Biochemist: Which surface does the binder cover? The target is peptide-methionine (S)-S-oxide reductase from Rhodobacterales, and the binder is a 124-residue nanobody.

Target sequence: MTPPADLPALLAAVPAGTSTGRACDKRYIVTRNQFNAGRSTKLVAEELGGGDYISMNFYNLASGPRLYPCEMPAEKVIAFLRAYVADPVPTPCAD

Starting nanobody: EVQLVESGGGLVQPGGSLTLSCAASGFTVSNDLTAWYRQAPGKKRELVAGIIPDGRTAYMDSVKGRFTISRDNAKNSVYLQMNSLRAEDTAVYYCATFITEYEGGEIVHMRRLWGQGTLVTVSS

The two are predicted to dock like this:
């Protein structure tokens, strides 16, 4: 499907690789990985201590952006991305 | 065909340790988030621990410091080391991942793959 115009910015705000964070007072582990020289993005989110999850692919095609939810409605994916706030990353020390 | 097979469950006393194994076949386990879930009778299945492709991990609060998830890419397997086991850890443990299907470079399908589970019983 064609995503809302702000979806690429919402995806970019999710830290690359792994993050933990919150959406709607639930905690999630989130993985955002890019493929095909950045043209496609996979995002998976799983609720820590619960059973809820989000899965999607985003594809940056020449014909325009496409959002592919895996096992849930696109509205659920979009709502999650709008609500998700990653936990602060600990300041790295030398080493 | 793709498959996850759990092993290592059994009966253990409180305070004891077990190592669960999740062997993947037909796909590379390091390509997506892999997680251990557990389900006790009459309860909802809950995520216990997850490991992502770059090796970082996350845990539910009640197992932090007692359980360790790890991955051995050469064996295409994920492990859950369970220490200081308690009666409340009694459950069927499942490993799960996402399978990403890539077709002609254009469309990617993702689906959830579950193993059959391995029983862990913590009892005196």
């Amino acid at each position: 499907m064609t995503p809302p115009a702000d979806l690429p910015a919402l995806l970019a705000a999710v830290p690359a690789g792994t993050s933990t964070g919150r959406a709607c007072d639930k905690r999630y582990i989130v993985t955002r990985n890019q493929f095909n020289a950045g043209r496609s993005t996979k995002l998976v989110a799983e609720e820590l201590g619960g059973g809820d999850y989000i899965s999607m692919n985003f594809y940056n095609l020449a014909s325009g952006p496409r959002l592919y939810p895996c096992e849930m409605p696109a509205e659920k994916v979009i709502a999650f991305l709008r609500a998700y706030v990653a936990d602060p990353v600990p300041t790295p020390c030398a080493d | 065909e793709v498959q996850l097979v759990e092993s290592g469950g059994g009966l253990v006393q409180p305070g004891g340790s077990l190592t669960l194994s999740c062997a993947a076949s037909g796909f590379t386990v390091s390509n997506d988030l892999t997680a251990w879930y557990r389900q006790a009778p009459g309860k909802k299945r809950e995520l216990v621990a997850g490991i992502i492709p770059d090796g970082r991990t996350a845990y539910m609060d009640s197992v932090k410091g007692r359980f360790t998830i790890s991955r051995d890419n050469a064996k295409n397997s994920v492990y859950l080391q369970m220490n200081s086991l308690r009666a409340e850890d009694t459950a069927v443990y499942y490993c799960a991942t996402f399978i990403t299907e890539y077709e002609g470079g254009e469309i990617v399908h993702m689906r959830r793959l579950w193993g059959q589970g391995t029983l862990v019983t913590v009892s005196s």

Structural biologist: The surface in question is a stretch of beta strands and their adjoining loops. All the structures and binding changes we discuss come from computation, not measurement. Numbering runs sequentially along each chain, without an antibody scheme.

Biochemist: Call the best design so far the parent sequence. Does the nanobody variant Leu33Ile+Tyr102Lys gain or lose affinity against it?

Structural biologist: Neither; predicted affinity is about the same, so the parent stays. The starting nanobody has no reliable placement on the target. In the variant, Ile33 in CDR1 rests against target Ile29, while Lys102 in CDR3 finds no lasting partner.

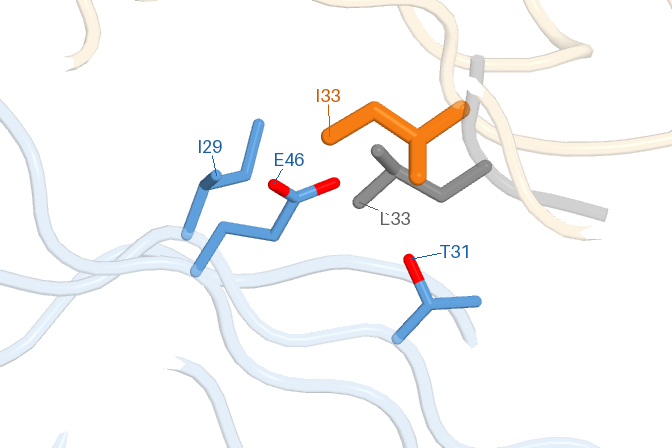
Leu33Ile, with the old side chain gray, the new one orange, and target Ile29, Thr31 and Glu46 blue. Each close-up shows one of several predicted models, with close polar atoms joined by dashes; the text counts only contacts that most of the models share.

Biochemist: Is Arg56Tyr good or bad for binding?

Structural biologist: Bad, by prediction. CDR2 trades a positive charge for an aromatic ring, but neither version docks convincingly, so contacts cannot say why.

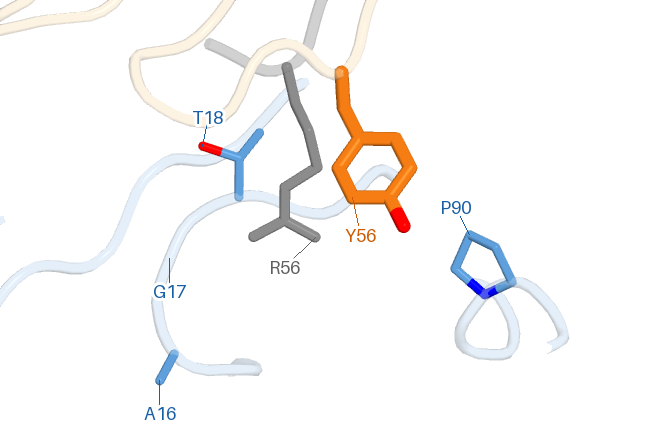
Arg56Tyr with target Ala16, Gly17, Thr18 and Pro90.

Biochemist: Should Asp54Thr+Ala58Tyr keep, gain or lose binding?

Structural biologist: It is expected to lose binding. CDR2 sheds a negative charge and gains bulk, and its position remains uncertain.

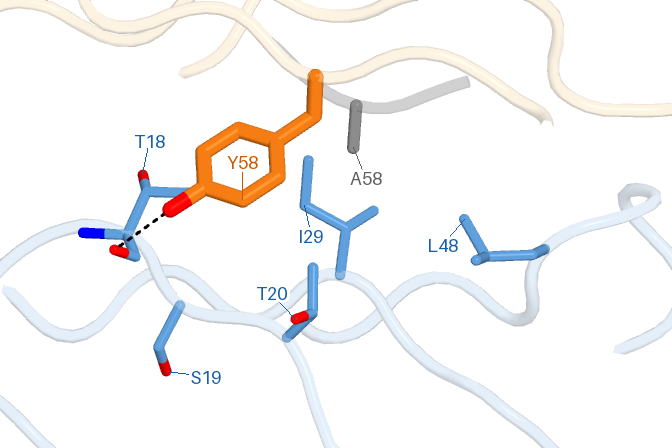
Ala58Tyr with target Thr20, Ile29 and Leu48.

Biochemist: Does Gly50Asn+Ala58Val+Arg111His gain or lose affinity?

Structural biologist: It loses predicted affinity. Two small CDR2 residues grow and CDR3 gives up an arginine, with no dependable interface to interpret.

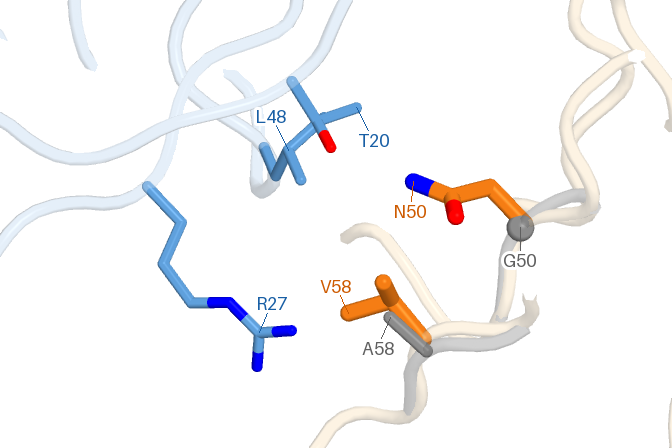
Ala58Val+Gly50Asn with target Thr20, Arg27 and Leu48, the parent overlaid on the variant's pose.

Biochemist: Good or bad for binding: Gly105Tyr+Glu106Val+Met110Glu?

Structural biologist: Neither, as modelled. These CDR3 replacements leave the docking unresolved and are not kept.

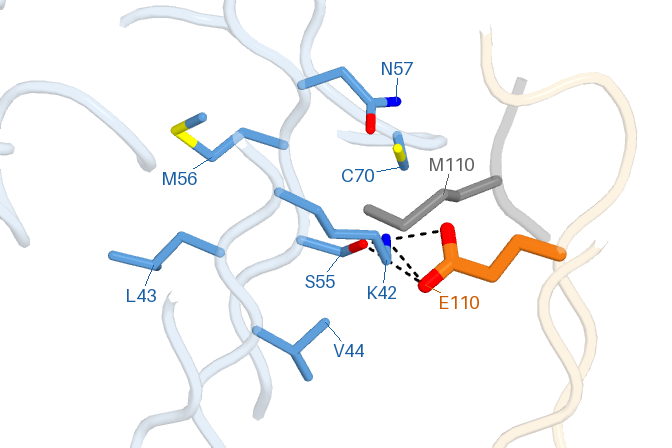
Met110Glu with target Lys42, Val44 and Asn57.

Biochemist: What is expected of Asp32Tyr+Tyr102Glu+Arg112Pro?

Structural biologist: A predicted loss of binding. CDR1 gains a ring, while CDR3 becomes more negative and takes a backbone-restricting proline. Without a trustworthy placement, the cause stays open.

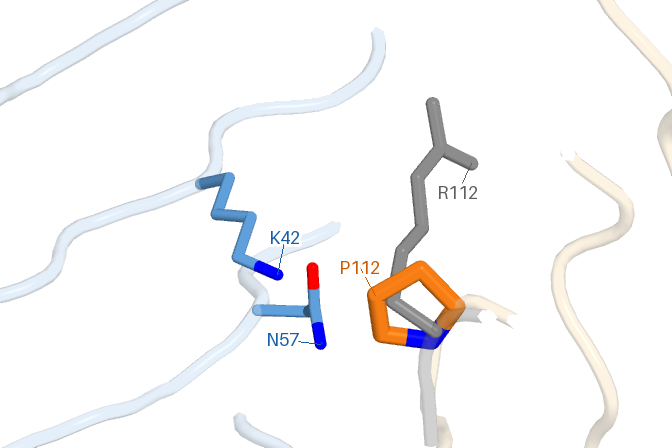
Arg112Pro with target Lys42 and Asn57, the parent overlaid on the variant's pose.

Biochemist: Does affinity rise or fall with His109Gly?

Structural biologist: Predicted affinity rises greatly, and this becomes the parent sequence. The nanobody now settles into a defined position, although Gly109 in CDR3 only grazes target Phe35. Removing the side chain may relieve crowding or let the loop bend, allowing binder Ile107 and Met110 to pack against that ring.

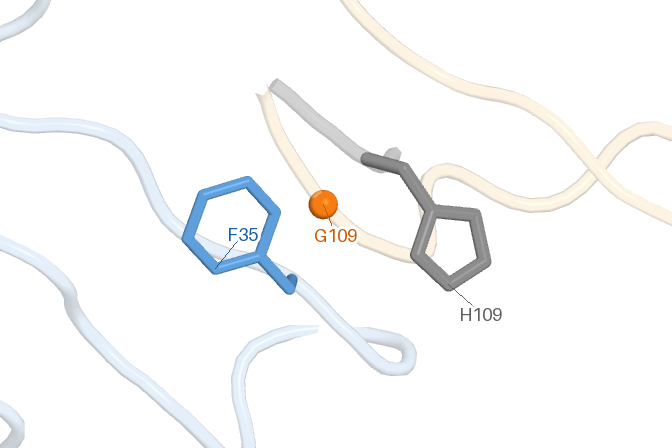
His109Gly with target Phe35, the parent overlaid on the variant's pose.

Biochemist: Is Arg56Asn+Ala58Leu good or bad?

Structural biologist: Very bad for predicted binding. In the parent's CDR2, Arg56 skims target residues 18 to 20 and 87 to 89, and Ala58 nestles against target Ile29 and Leu48. The variant no longer docks reliably. Leucine may be too large there, but the two replacements cannot be separated.

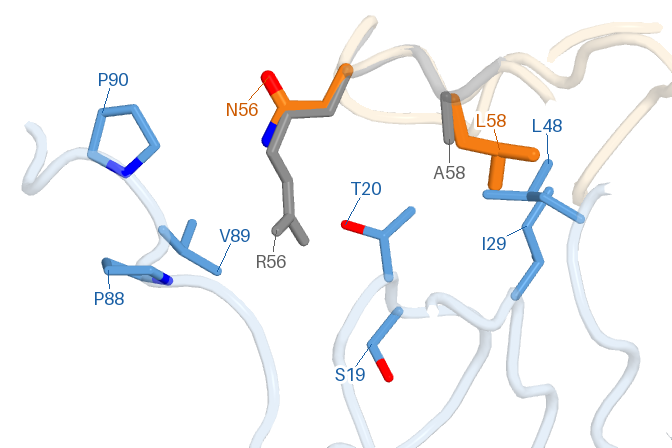
Ala58Leu+Arg56Asn laid onto the parent's pose, with target Thr20, Ile29, Leu48 and Pro88.

Biochemist: Would Leu33Ser+Ile52Trp+Met110Leu keep, gain or lose binding?

Structural biologist: It is expected to lose a great deal. Each CDR has a packing residue altered: Leu33 meets target Thr18 and Ile29, Ile52 meets target Thr18, and Met110 lies among target Thr31, Asn33, Phe35 and Lys42. The defined placement disappears. Serine's polarity, tryptophan's bulk or leucine's branching could each spoil the fit.

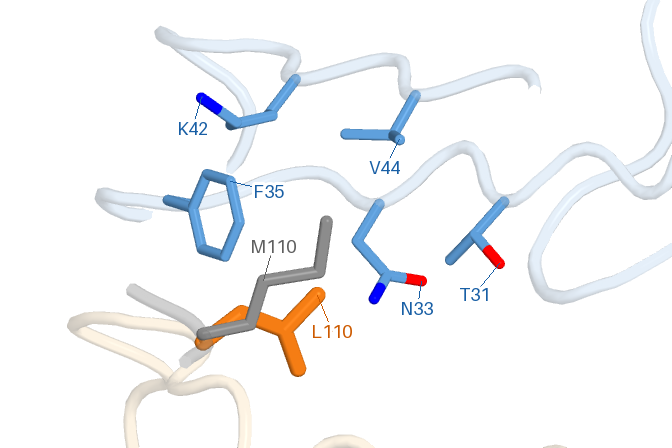
Met110Leu laid onto the parent's pose, with target Thr31, Asn33, Phe35 and Lys42.

Biochemist: Does Glu101Asp gain or lose affinity?

Structural biologist: It loses computed affinity. Neither acid at this CDR3 position holds onto the target, though binder Leu33 slips off target Thr18. The contacts offer no direct explanation; the shorter side chain might alter the loop's shape.

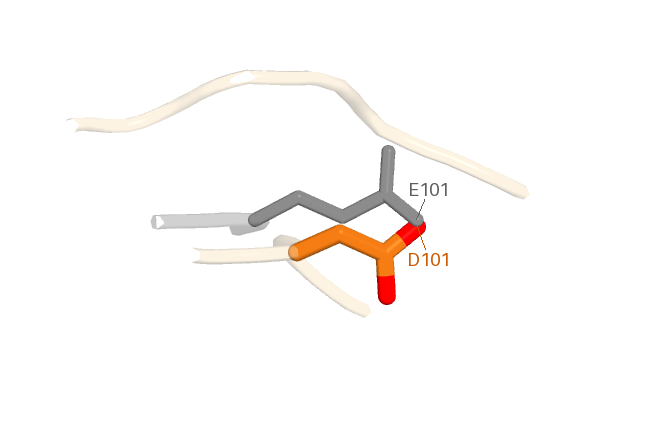
Glu101Asp, with no target residue near enough to draw.

Biochemist: Good or bad: Phe98Ala+Glu106Tyr+Ile107Tyr?

Structural biologist: Bad, in the prediction, despite new CDR3 contacts. Tyr106 lies against target Asn36 and hydrogen-bonds to target Arg39. Tyr107 retains target Phe35 and adds a backbone hydrogen bond to Asn36, while binder Thr100 also reaches Phe35. However, Ala98 abandons target Thr31 and Val44, and binder Leu33 leaves target Thr18. The lost packing may outweigh the additions.

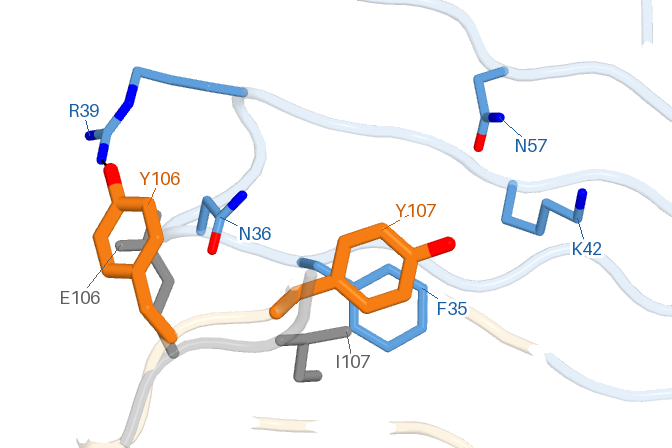
Ile107Tyr+Glu106Tyr with target Phe35, Asn36 and Arg39, the parent overlaid on the variant's pose.

Biochemist: Should Glu101Asp+Val108Ile+Arg111Tyr keep, gain or lose binding?

Structural biologist: It is expected to keep it, and the parent stays. Binder position 108 brushes target Phe35 either way, while 101 and 111 make no persistent contact. Why Asp101 is tolerated in this company is unexplained.

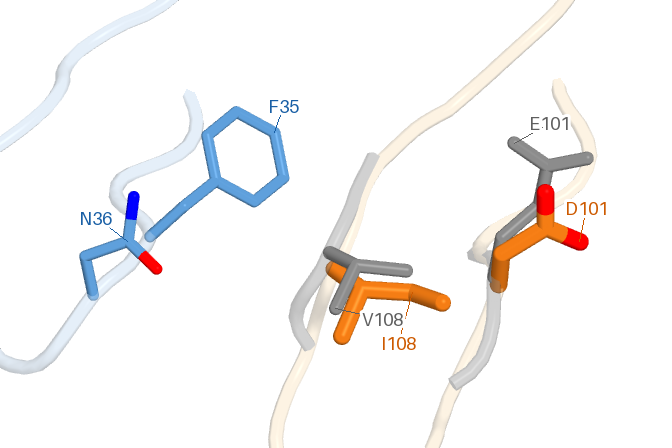
Val108Ile+Glu101Asp with target Phe35 and Asn36.

Biochemist: Does Ile107Leu+Arg112Tyr gain or lose affinity?

Structural biologist: It gains predicted affinity and becomes the parent sequence. Leu107 holds target Phe35 and also reaches target Asn33, while Tyr112 exchanges a salt bridge to target Glu46 for a hydrogen bond. In CDR2, Ile52 adds target Ser19 and Thr20, and Arg56 hydrogen-bonds to the backbone of target Asp87. Binder Leu33, Glu46 and Leu47 let go of target Thr18, Gly49 and Ile29, respectively. This suggests a small shift of the whole nanobody, with neither replacement earning sole credit.

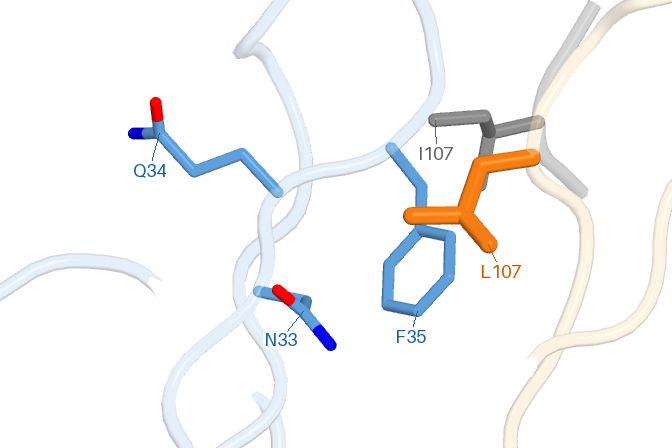
Ile107Leu with target Asn33, Gln34 and Phe35.

Biochemist: Is Arg56Ser+Leu107Phe+Val108Ile good or bad?

Structural biologist: Very bad for modelled binding, and the docking becomes uncertain. Serine is probably too short to reproduce arginine's contacts with target Asp87 and Pro90, and phenylalanine may crowd target Asn33 and Phe35. Val108Ile, already seen in a neutral variant, is a less likely cause.

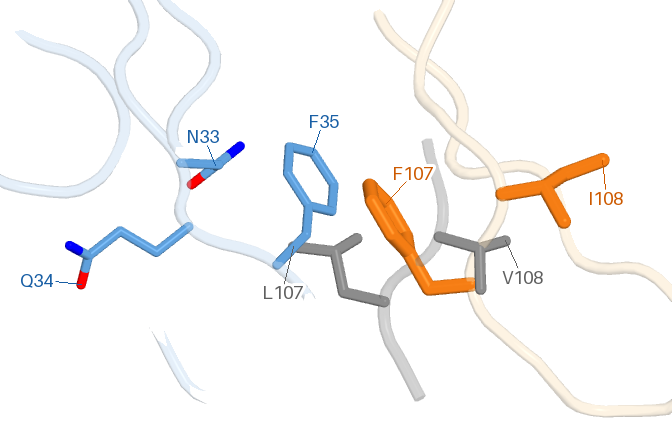
Leu107Phe+Val108Ile laid onto the parent's pose, with target Asn33, Gln34 and Phe35.

Biochemist: How should binding fare with Ile52Val+Phe98His+Met110Phe?

Structural biologist: It is predicted to fall sharply. The smaller Val52 loses target Ser19 and Thr20, the more polar His98 loses target Val44, and the stiffer Phe110 gains Val44 but loses target Phe35. Binder Leu107 also leaves target Asn33. Binder Leu33 and Leu47 recover target Thr18 and Ile29, apparently too little to compensate.

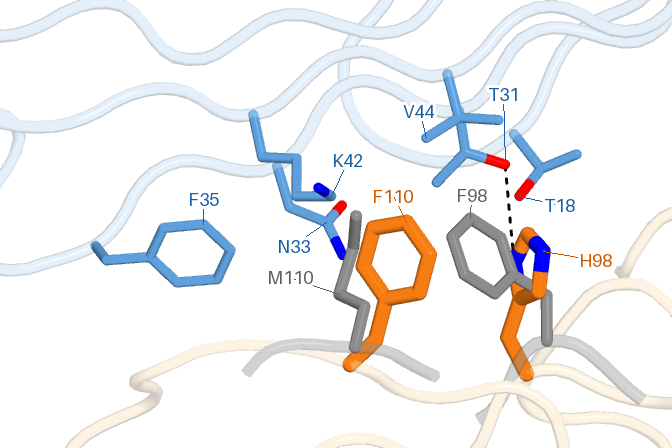
Met110Phe+Phe98His with target Thr31, Asn33, Phe35, Lys42 and Val44.

Biochemist: Does Asp32Phe+Phe98Met+Tyr112Arg gain or lose affinity?

Structural biologist: It gains computed affinity and is carried forward as the parent sequence. Arg112 restores the salt bridge to target Glu46. Met98 keeps target Val44 while releasing target Thr31, and binder Met110 now reaches Val44 too. Binder Leu33 regains target Thr18, though Leu107 loses target Asn33. Position 32 in CDR1 has no stable contact before or after. Charge pairing and flexible hydrophobic packing plausibly help, but their shares are unknown.

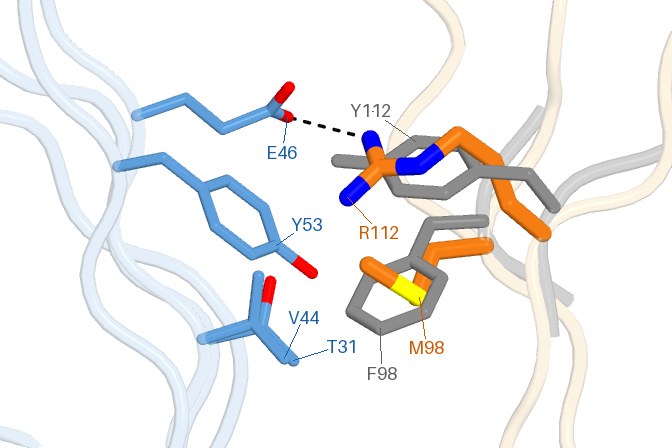
Phe98Met+Tyr112Arg with target Thr31, Val44, Glu46 and Tyr53.

Biochemist: Good or bad for binding: Arg112Lys?

Structural biologist: Neither, by prediction, so arginine stays. Lysine also forms the salt bridge with target Glu46, suggesting that either long, positive side chain serves.

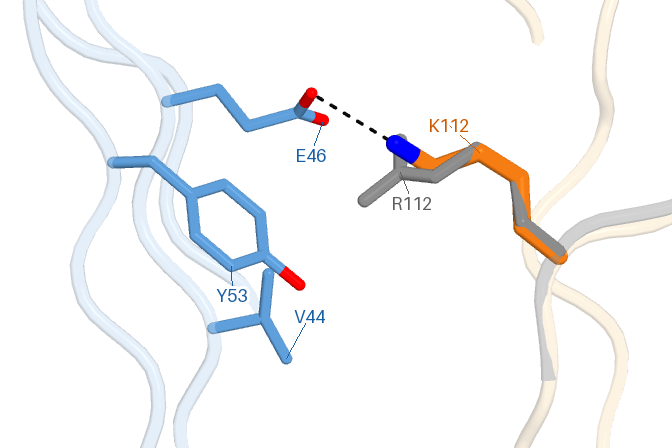
Arg112Lys with target Val44, Glu46 and Tyr53.

Biochemist: Should Leu33Ile alone keep, gain or lose binding?

Structural biologist: It is expected to keep it, and leucine stays. Both isomers cover target Thr18 and Ile29, so the branching seems to matter little, although binder Met110 loses touch with target Val44.

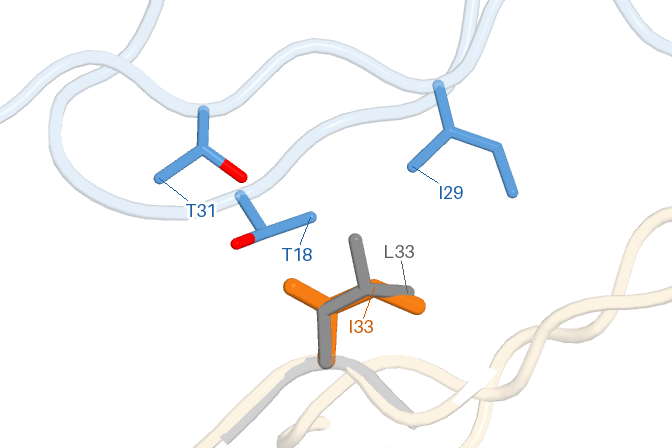
Leu33Ile with target Thr18, Ile29 and Thr31.

Biochemist: Which design is best overall?

Structural biologist: The one carrying Asp32Phe+Phe98Met+Ile107Leu+His109Gly. It is predicted to bind far better than the start, with a confidently modelled interface.

Its sequence: EVQLVESGGGLVQPGGSLTLSCAASGFTVSNFLTAWYRQAPGKKRELVAGIIPDGRTAYMDSVKGRFTISRDNAKNSVYLQMNSLRAEDTAVYYCATMITEYEGGELVGMRRLWGQGTLVTVSS

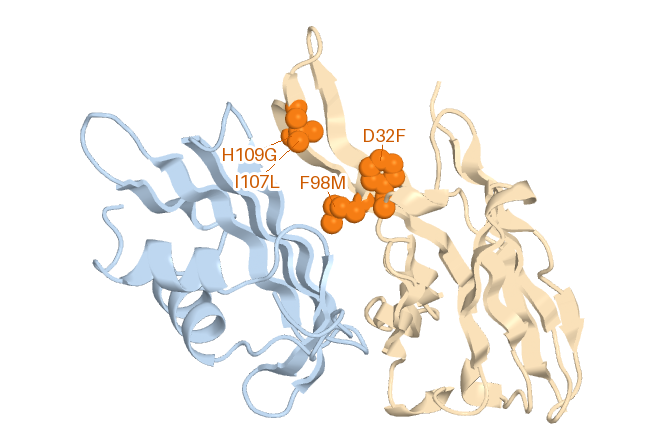
The whole final complex, with the target pale blue, the binder pale orange and side chains that differ from the start as orange spheres.

Biochemist: What does this target want from a binder?

Structural biologist: The predictions favor hydrophobic packing across its strands, supported by salt bridges. In CDR3, that means glycine at 109, the only replacement to help on its own, between leucine at 107 on target Phe35 and a flexible methionine at 110 spanning target Thr31, Asn33, Phe35, Lys42 and Val44. Position 98 suits methionine or phenylalanine against Val44, and 112 suits arginine or lysine opposite target Glu46, though tyrosine is accommodated.

In the other CDRs, they favor leucine or isoleucine at 33 on target Thr18 and Ile29, isoleucine at 52 on target Thr18 and Ser19, and a small alanine at 58 on target Ile29 and Leu48. Unvaried binder residues complete the interface: Tyr37 hydrogen-bonds to target Glu46, Leu47 and Met60 meet target Leu48 and Gly49, and target Arg27 receives a backbone hydrogen bond from Tyr59 and a salt bridge from Asp61.

The predictions argue against replacing binder Arg56 or shortening Glu101 alone. More tentatively, since these changes come in groups, they disfavor enlarging Ala58, resizing Ile52, putting serine at 33, alanine or histidine at 98, a ring at 107, or leucine or phenylalanine at 110.